# A minibinder against an acireductone dioxygenase-like protein from Haliotis

The surface this binder covers is built around an exposed β-strand, with helices beside it and a loop bearing a tryptophan nearby. It belongs to an acireductone dioxygenase-like protein from the abalone Haliotis, and the sequence used may represent a single domain.

Target sequence: MTSCAWYRDDDETNLRAPHKLDPPQYLSTEELYRKTGVRYEKVPESVCDDNEALERLPSERKYIFHDYMEMDRDVLKDYDKMMEVFYDEHLHEDPEIRLIVSGAGFFEVRSVEDRWVRIHVQKGDLLDLPPGIWHRFVLDDKDYIKMLRLFSETPTWEAEFRKKVENPPARDRYRKAMAAIA

Starting binder, 67 residues: MKTLRIPVFSLSGETKTVDVEVDDDAEVYVSARLERDGDGPYIKITVTDFDGNIIAEKRESDDDDDQ

Predicted complex (target, then binder):
């Protein structure tokens, strides 16, 4: 299966629209990895529907911590604030690994040329964002997503925001990792 | 015995810490899962050893979510 990724236009209105260029410039799974370091895998949807399989998946893949993040307007007290925070361009020191269990949304990541790549994720999509990649997230028009978040170490939930920090330490590691791919 | 300090992303969007007592040499998996019951949603934290035994279960409750 191929990822559904494309270079984003520069329109910052109607954030949940597709924002494809005209004509669209899609990235294959291989191009996505080469341009961003993001890895993609399709997990069978039957696994996403099986709570026991979902609970076993982290240990089977050697992740010692996992949680579920559900963006549901009826559950989250500060839904709008959280949407704003997730769309504020940021990075983490550790990999960001997410399996989409239900629903859909857009991950946006910066390529090595500092271009936005928008990735439409849906049930069964497993993304692995490398440490230090600038990224953000927004829901699509369905206004719902549930994801399994996977960690090799206990998470700190810390992020560095691009508008506040110019060159966090993880950026040097990201650039070195990307140079090795090229 | 040692205390594992488990940061949990709460229902309010804040990070909270849940403490779990485990043996000094324990290696564990941690799960934090949104669950629902008659009182509404909550976060269930499960700590499991590498043999699959549940060592602890805790519930993160939302203590200021009245409207």
């Amino acid at each position: 299966m191929t990822s559904c990724a494309w270079y984003r236009d520069d329109d910052e209105t109607n954030l949940r629209a597709p924002h494809k260029l005209d004509p669209p410039q899609y990235l294959s799974t291989e191009e996505l990895y080469r341009k961003t370091g993001v890895r993609y895998e399709k997990v069978p949807e039957s696994v996403c529907d099986d709570n026991e399989a979902l609970e076993r998946l982290p240990s089977e893949r050697k992740y010692i911590f996992h949680d579920y993040m559900e963006m549901d307007r009826d559950v989250l007290k500060d839904y709008d604030k959280m949407m704003e925070v997730f769309y504020d361009e940021h990075l983490h020191e550790d990999p960001e690994i997410r399996l989409i269990v239900s629903g859909a949304g857009f991950f946006e990541v910066r390529s090595v040329e500092d271009r936005w790549v928008r990735i439409h994720v849906q049930k069964g999509d497993l993304l692995d964002l490398p440490p230090g990649i600038w990224h953000r997230f927004v829901l699509d028009d369905k206004d719902y997503i549930k994801m399994l978040r996977l960690f090799s170490e206990t998470p700190t939930w810390e992020a560095e925001f691009r508008k506040k920090v110019e060159n966090p330490p993880a950026r040097d590691r990201y650039r070195k990792a990307m140079a090795a791919i090229a | 015995m040692k205390t594992l300090r488990i940061p949990v992303f709460s229902l309010s969007g804040e990070t909270k810490t849940v403490d779990v007592e485990v043996d000094d040499d324990a290696e564990v998996y941690v799960s934090a899962r949104l669950e629902r019951d008659g009182d509404g949603p909550y976060i269930k934290i499960t700590v499991t050893d590498f043999d699959g035994n549940i060592i602890a279960e805790k519930r993160e409750s939302d203590d200021d979510d009245d409207q």

All structures and changes in binding described here come from computation, and none is measured in the laboratory. Each step mutates the best design so far and is compared with it.

## The paired strands and the tryptophan loop

The first step concerns the binder's third strand, which pairs with the target's exposed strand. Where Tyr29Arg is made, predicted affinity is preserved. The tyrosine lies against the target's Ser59, Tyr63 and Ile64. Arginine still rests on Ser59 and Ile64, but trades packing against Tyr63 for a hydrogen bond to its backbone. The exchange appears even, and Tyr29 stays.

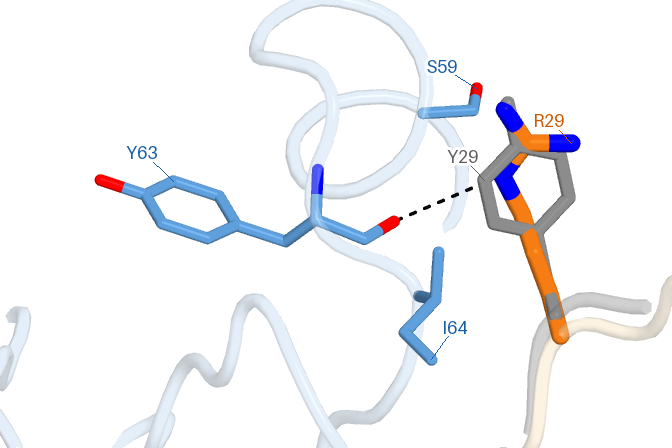
Tyr29Arg beside the target's Ser59, Tyr63 and Ile64, with the old side chain in gray, the new one in orange and target residues in blue. Here and below, any dashes link polar atoms that lie close in one sampled model; the description keeps to bonds found in a majority of the models.

As a result of Val30Ala, modelled affinity toward the target is lost in part. Val30 forms backbone hydrogen bonds with the target's Ile64 and His66 while its side chain leans on Phe65. With alanine, the complex cannot be placed reliably. Alanine covers less surface and favors strands less than valine does, and either could undermine the pairing. Valine is retained.

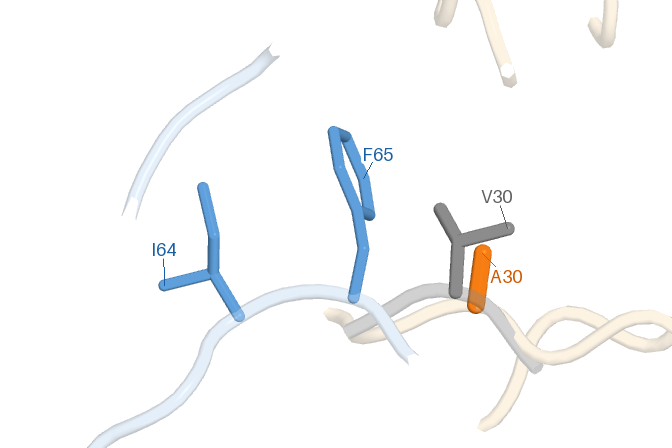
Val30Ala with the target's Ile64 and Phe65.

Pro7Phe modifies the binder's first strand, and predicted affinity falls. The proline nestles against the target's Thr154 and Trp157, with a backbone hydrogen bond to the latter. The phenylalanine variant yields no trustworthy arrangement, so its contacts are unknown. A compact, rigid ring probably fits this loop better than a projecting aromatic one, and proline remains.

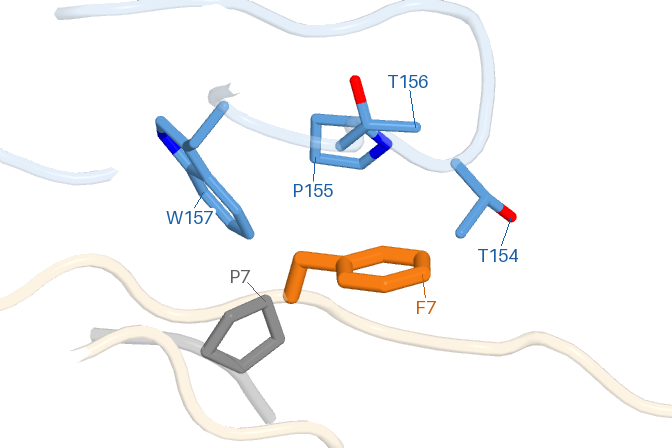
Pro7Phe beside the target's Thr154, Pro155, Thr156 and Trp157.

## The helical flank and the middle of the sheet

Where Gly13Leu is made in the binder's second strand, computed affinity climbs. Glycine only grazes the target's Met82, whereas leucine settles against both Lys81 and Met82, and the binder's Phe9 loses its own contact with Met82. Leucine presumably covers nonpolar surface that glycine leaves open. This becomes the best design so far.

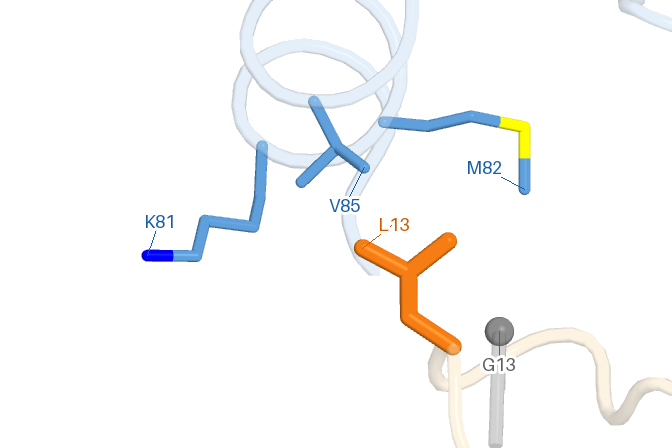
Gly13Leu with the target's Lys81, Met82 and Val85.

As a result of Leu11Gln, Val30Ile and Ala32Val together, a great deal of predicted affinity is gained. In the binder's loop, Leu11 merely brushes the target's residues 76 to 78 and Met82, while Gln11 makes a backbone hydrogen bond with Lys77. Ile30 preserves the strand pairing and the contact with Phe65. Val32 keeps alanine's backbone bond to His66 and its contact with Asp67, gives up the backbone bond to Tyr68, and reaches Phe65. Fuller coverage of that ring is a plausible benefit, although the gain cannot be assigned to any one mutation. All three are carried forward.

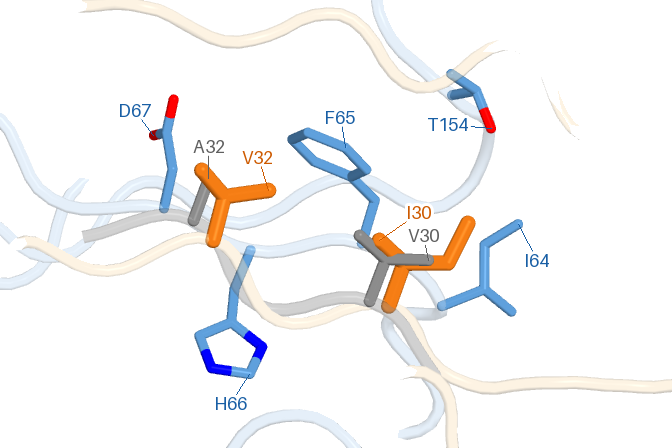
Val30Ile and Ala32Val with the target's Ile64, Phe65, His66, Asp67 and Thr154.

It is through Arg33Met that the third strand is next modified, and modelled affinity falls. Arginine lies along the target's Tyr68 and Glu55 and forms a salt bridge with the glutamate. Methionine keeps only the contact with Tyr68. A long nonpolar chain thus seems an incomplete substitute for one that ends in a positive charge, and Arg33 is kept.

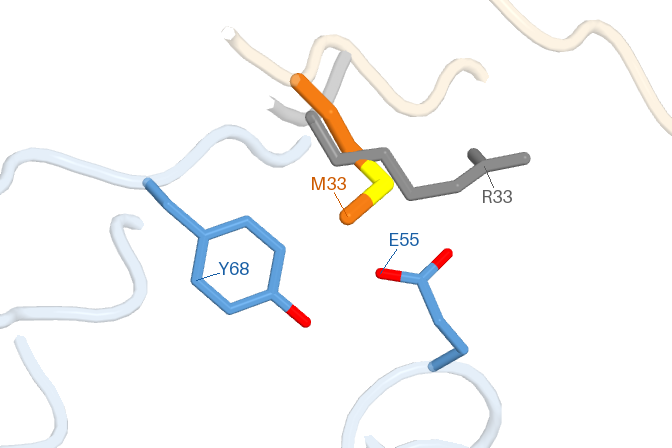
Arg33Met with the target's Glu55 and Tyr68.

Where Gln11Met, Val32Met and Arg36Leu are combined, predicted affinity drops steeply. Beforehand, Gln11 bonds to the backbone of the target's Lys77, Val32 sits on Phe65 and Asp67, and Arg36 forms a salt bridge with Glu70. Afterward, no dependable binding geometry emerges. Crowding at position 32 and removal of the charge at 36 are both possible causes, but they cannot be separated. None of the three is adopted.

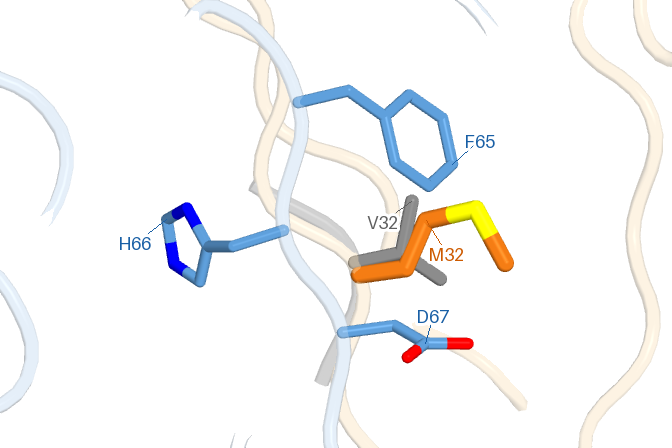
Val32Met with the target's Phe65, His66 and Asp67.

As a result of Ser31His, some computed affinity is lost. The serine hydrogen-bonds to the target's Glu55 and His66. Histidine keeps the bond to Glu55 and still touches His66, but no longer bonds to it. Elsewhere, the binder's Gln11 loses its bond to Lys77 and Arg33 leaves Tyr68, while Pro7 regains its bond to Trp157. The rigid ring may shift how the binder sits, and serine stays.

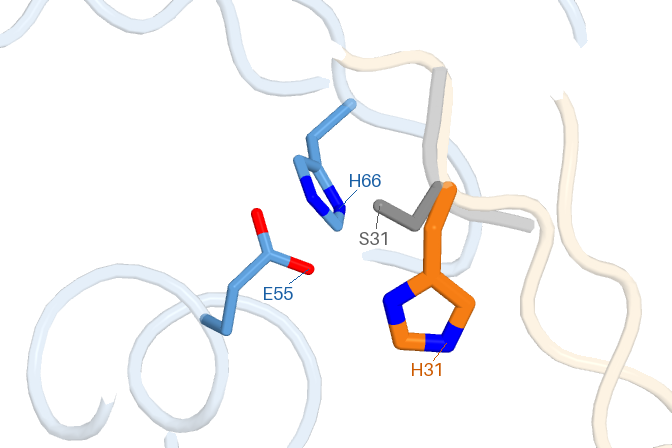
Ser31His with the target's Glu55 and His66.

With Leu34Lys, further along the same strand, predicted affinity holds steady. Leucine is by now only just within reach of the target's Glu70, and lysine finds no lasting partner. The binder's Tyr29 picks up the target's Lys62, while Gln11 loses its bond to Lys77. A nearby opposite charge evidently does not guarantee a salt bridge, and Leu34 remains.

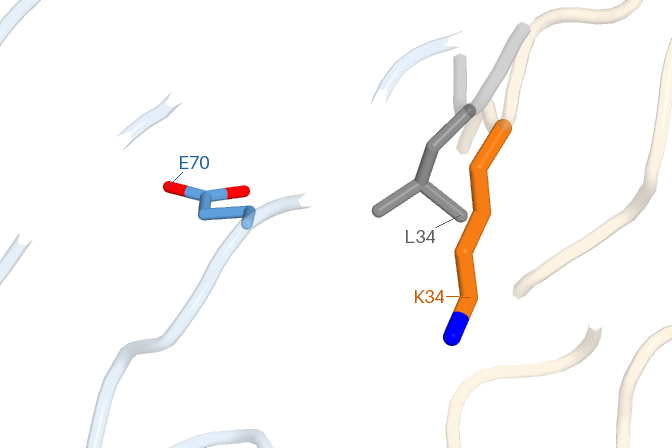
Leu34Lys near the target's Glu70.

## Around the tryptophan and the binder's first hairpin

Where Phe9Gln is made in the first strand, modelled affinity climbs. Phenylalanine at this stage touches the target's Met69, Met82 and Trp157, and glutamine keeps only Trp157. Meanwhile, the binder's Pro7 recovers its backbone bond to Trp157, and Gln11 exchanges its bond with Lys77 for packing against Leu76. The local contacts alone do not explain the gain, though a slimmer, polar side chain may let the hairpin seat better. The Gln9 variant is now the best design so far.

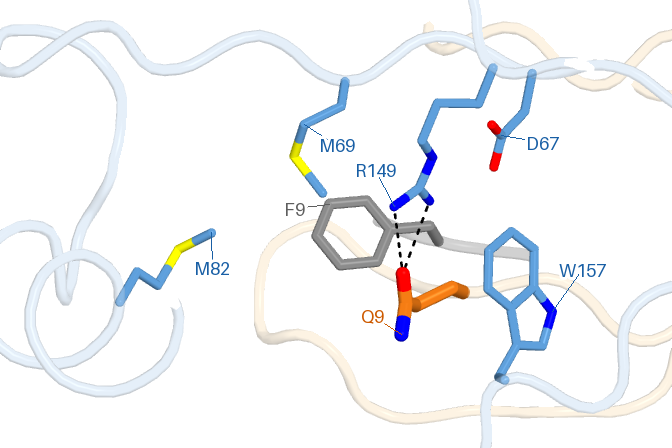
Phe9Gln among the target's Asp67, Met69, Met82, Arg149 and Trp157.

As a result of Thr15Val in the second strand, predicted affinity is neither gained nor lost. Both residues rest on the target's Trp157. They are nearly the same shape, which suggests that the hydroxyl matters little here. Threonine is left in place.

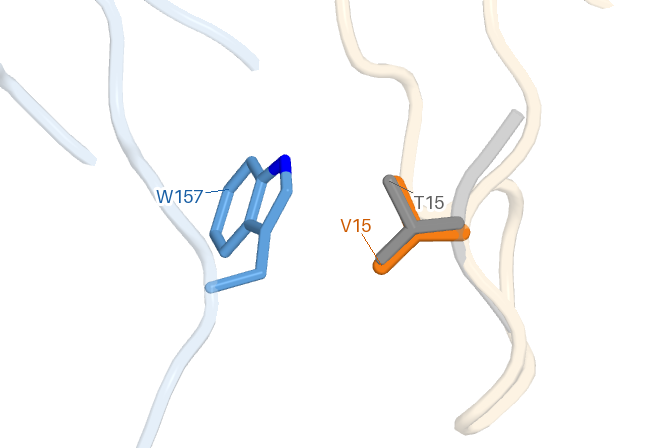
Thr15Val against the target's Trp157.

Ile43Phe alters the binder's fourth strand, and computed affinity holds steady. Neither side chain makes sustained contact with the target, so the larger ring apparently has nothing to offer the interface. Gln11 loses its contact with the target's Leu76 at no evident cost. The design keeps Ile43.

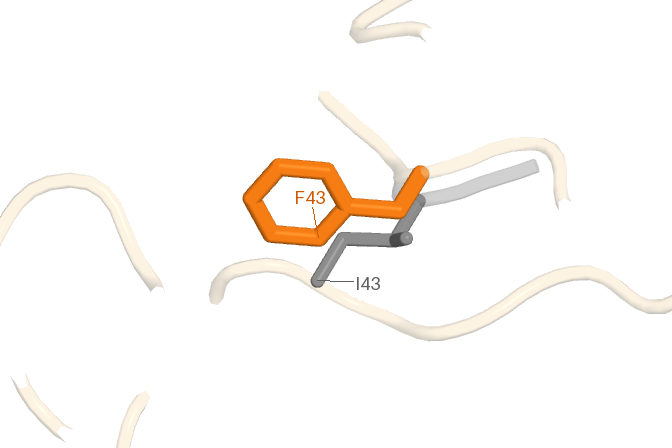
Ile43Phe, with no target residue close enough to be drawn.

Where Gln11Asn is made, predicted affinity is preserved. Like glutamine, the shorter amide touches the target's Leu76, and it also lies against Glu70 and hydrogen-bonds to its backbone. An exposed hydrogen bond competes with water, which may be why it adds so little. Gln11 stays.

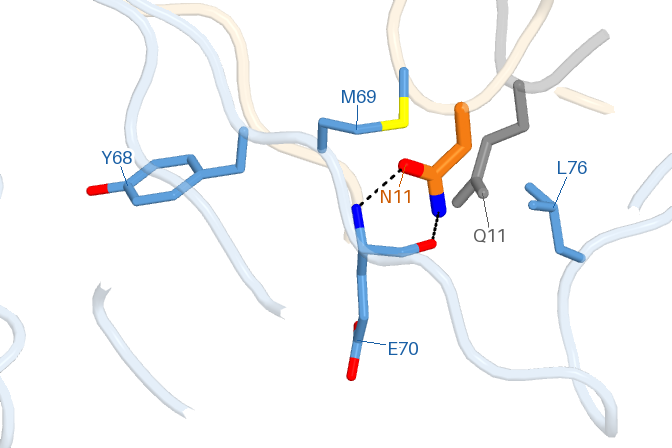
Gln11Asn with the target's Tyr68, Met69, Glu70 and Leu76.

## The strand edge, its acidic neighbors and the binder's tail

As a result of Ile30Val, which restores the starting residue, modelled affinity is essentially unchanged. Both side chains cover the target's Phe65, and backbone pairing with Ile64 and His66 persists. Either β-branched residue seems to serve, so the earlier large gain probably owes more to positions 11 or 32. Isoleucine is retained.

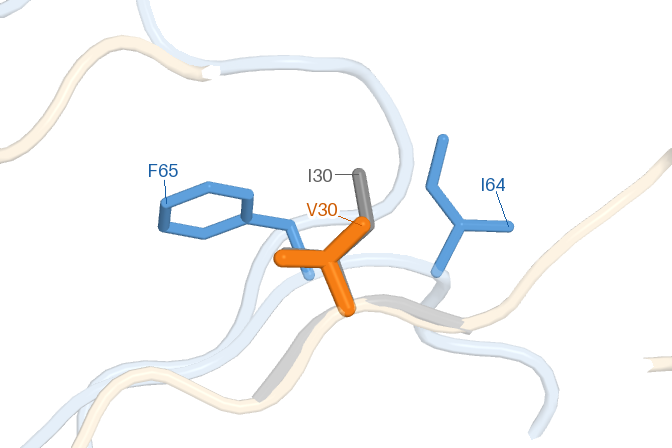
Ile30Val with the target's Ile64 and Phe65.

It is through Asp64Pro that the binder's acidic tail is modified, and predicted affinity holds steady. The aspartate has no regular partner on the target, and proline only skims Lys77. The binder's Leu13 also loses touch with the target's Val85. This tail position appears peripheral, and the mutation is set aside.

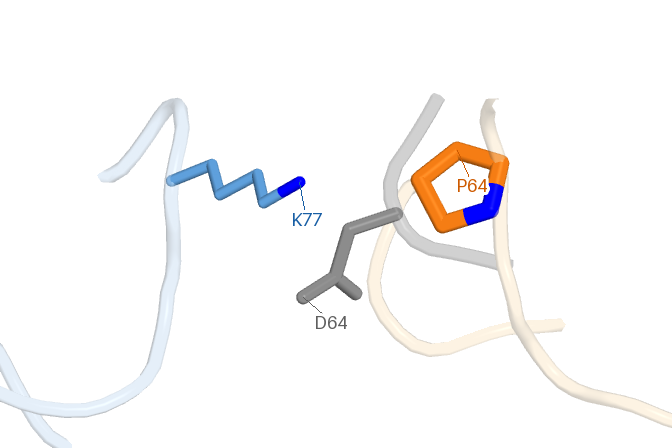
The binder's Asp64Pro near the target's Lys77.

Where Ser31Lys is made, computed affinity is preserved. Lysine replaces serine's hydrogen bonds with a salt bridge to the target's Glu55 and still lies against His66, which now bonds to the binder's Arg33. Since lysine is tolerated, size alone is unlikely to explain the result with histidine, and flexibility or charge may matter. Ser31 remains.

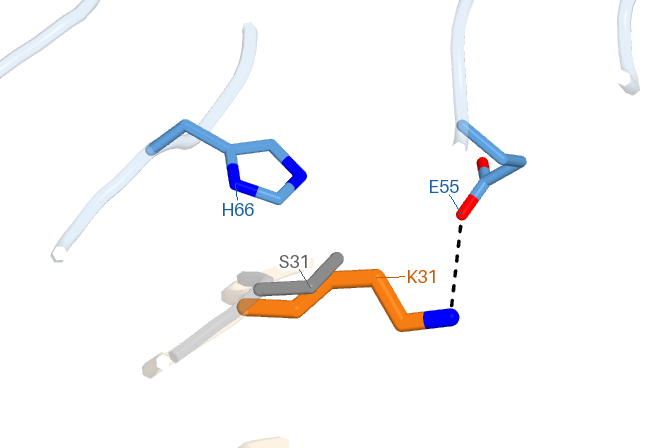
Ser31Lys with the target's Glu55 and His66.

As a result of Gln9Leu, Tyr29Phe and Arg33Ser together, much predicted affinity is lost. Leu9 still touches the target's Trp157, and Phe29 keeps the tyrosine's contacts with Ser59, Tyr63 and Ile64. Ser33, however, loses the salt bridge to Glu55 and scarcely reaches Tyr68. Elsewhere, Val32 gains a backbone bond to Tyr68 and Gln11 leaves Leu76. Losing the arginine is a likely contributor, though the other mutations may share the cost. All three are discarded.

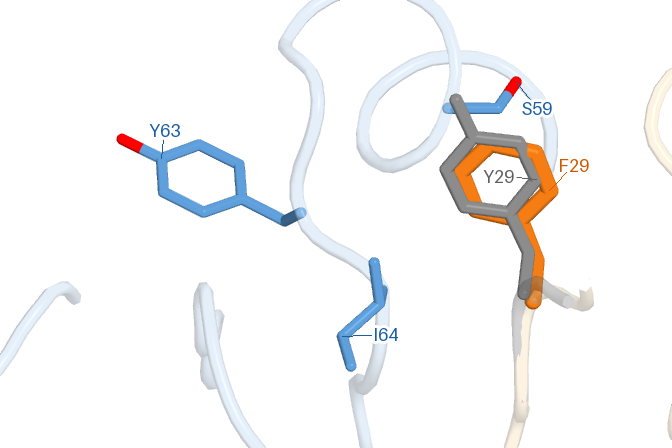
Tyr29Phe with the target's Ser59, Tyr63 and Ile64.

With Thr15Val, Tyr29Arg and Arg33Glu combined, modelled affinity falls. Val15 stays on the target's Trp157, and Arg29 again touches Ser59 and Ile64 and bonds to the backbone of Tyr63. Glu33 retains Tyr68 but puts a negative charge beside Glu55, where the salt bridge was. The first two mutations are each neutral in earlier steps, so the charge reversal is the likeliest cause. The combination is not kept.

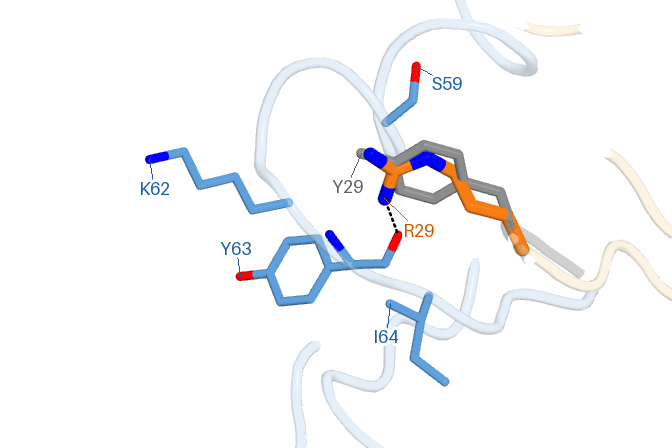
Tyr29Arg with the target's Ser59, Lys62, Tyr63 and Ile64.

## The whole interface

The best design overall carries Phe9Gln, Leu11Gln, Gly13Leu, Val30Ile and Ala32Val. It is predicted to bind far better than the starting design, and its interface is modelled with confidence.

Final binder: MKTLRIPVQSQSLETKTVDVEVDDDAEVYISVRLERDGDGPYIKITVTDFDGNIIAEKRESDDDDDQ

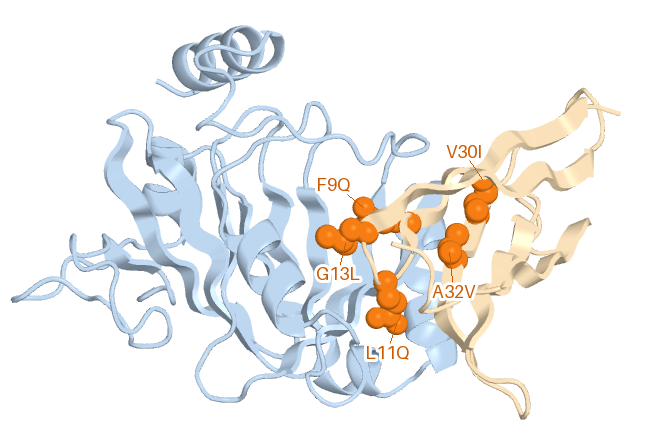
The final complex, with the target in pale blue, the binder in pale orange and side chains that differ from the start as orange spheres.

The predictions favor a binder strand that pairs with the target's Ile64 and His66 and covers Phe65 with β-branched side chains: valine or isoleucine at binder position 30 and, less certainly, valine at 32. On the strand's other face, the target's Glu55 is best met by arginine at 33 and by serine or lysine at 31, while tyrosine or arginine suits 29.

Around the target's Trp157, the models prefer proline at binder position 7, glutamine over phenylalanine at 9, and threonine or valine at 15. They also favor leucine at 13 against the target's Met82 and Val85, and accept either amide at 11 beside Leu76. They argue against alanine at 30, phenylalanine at 7, histidine at 31 and the loss of positive charge at 33, and they show nothing to gain from the changes tried at 34, 43 and 64.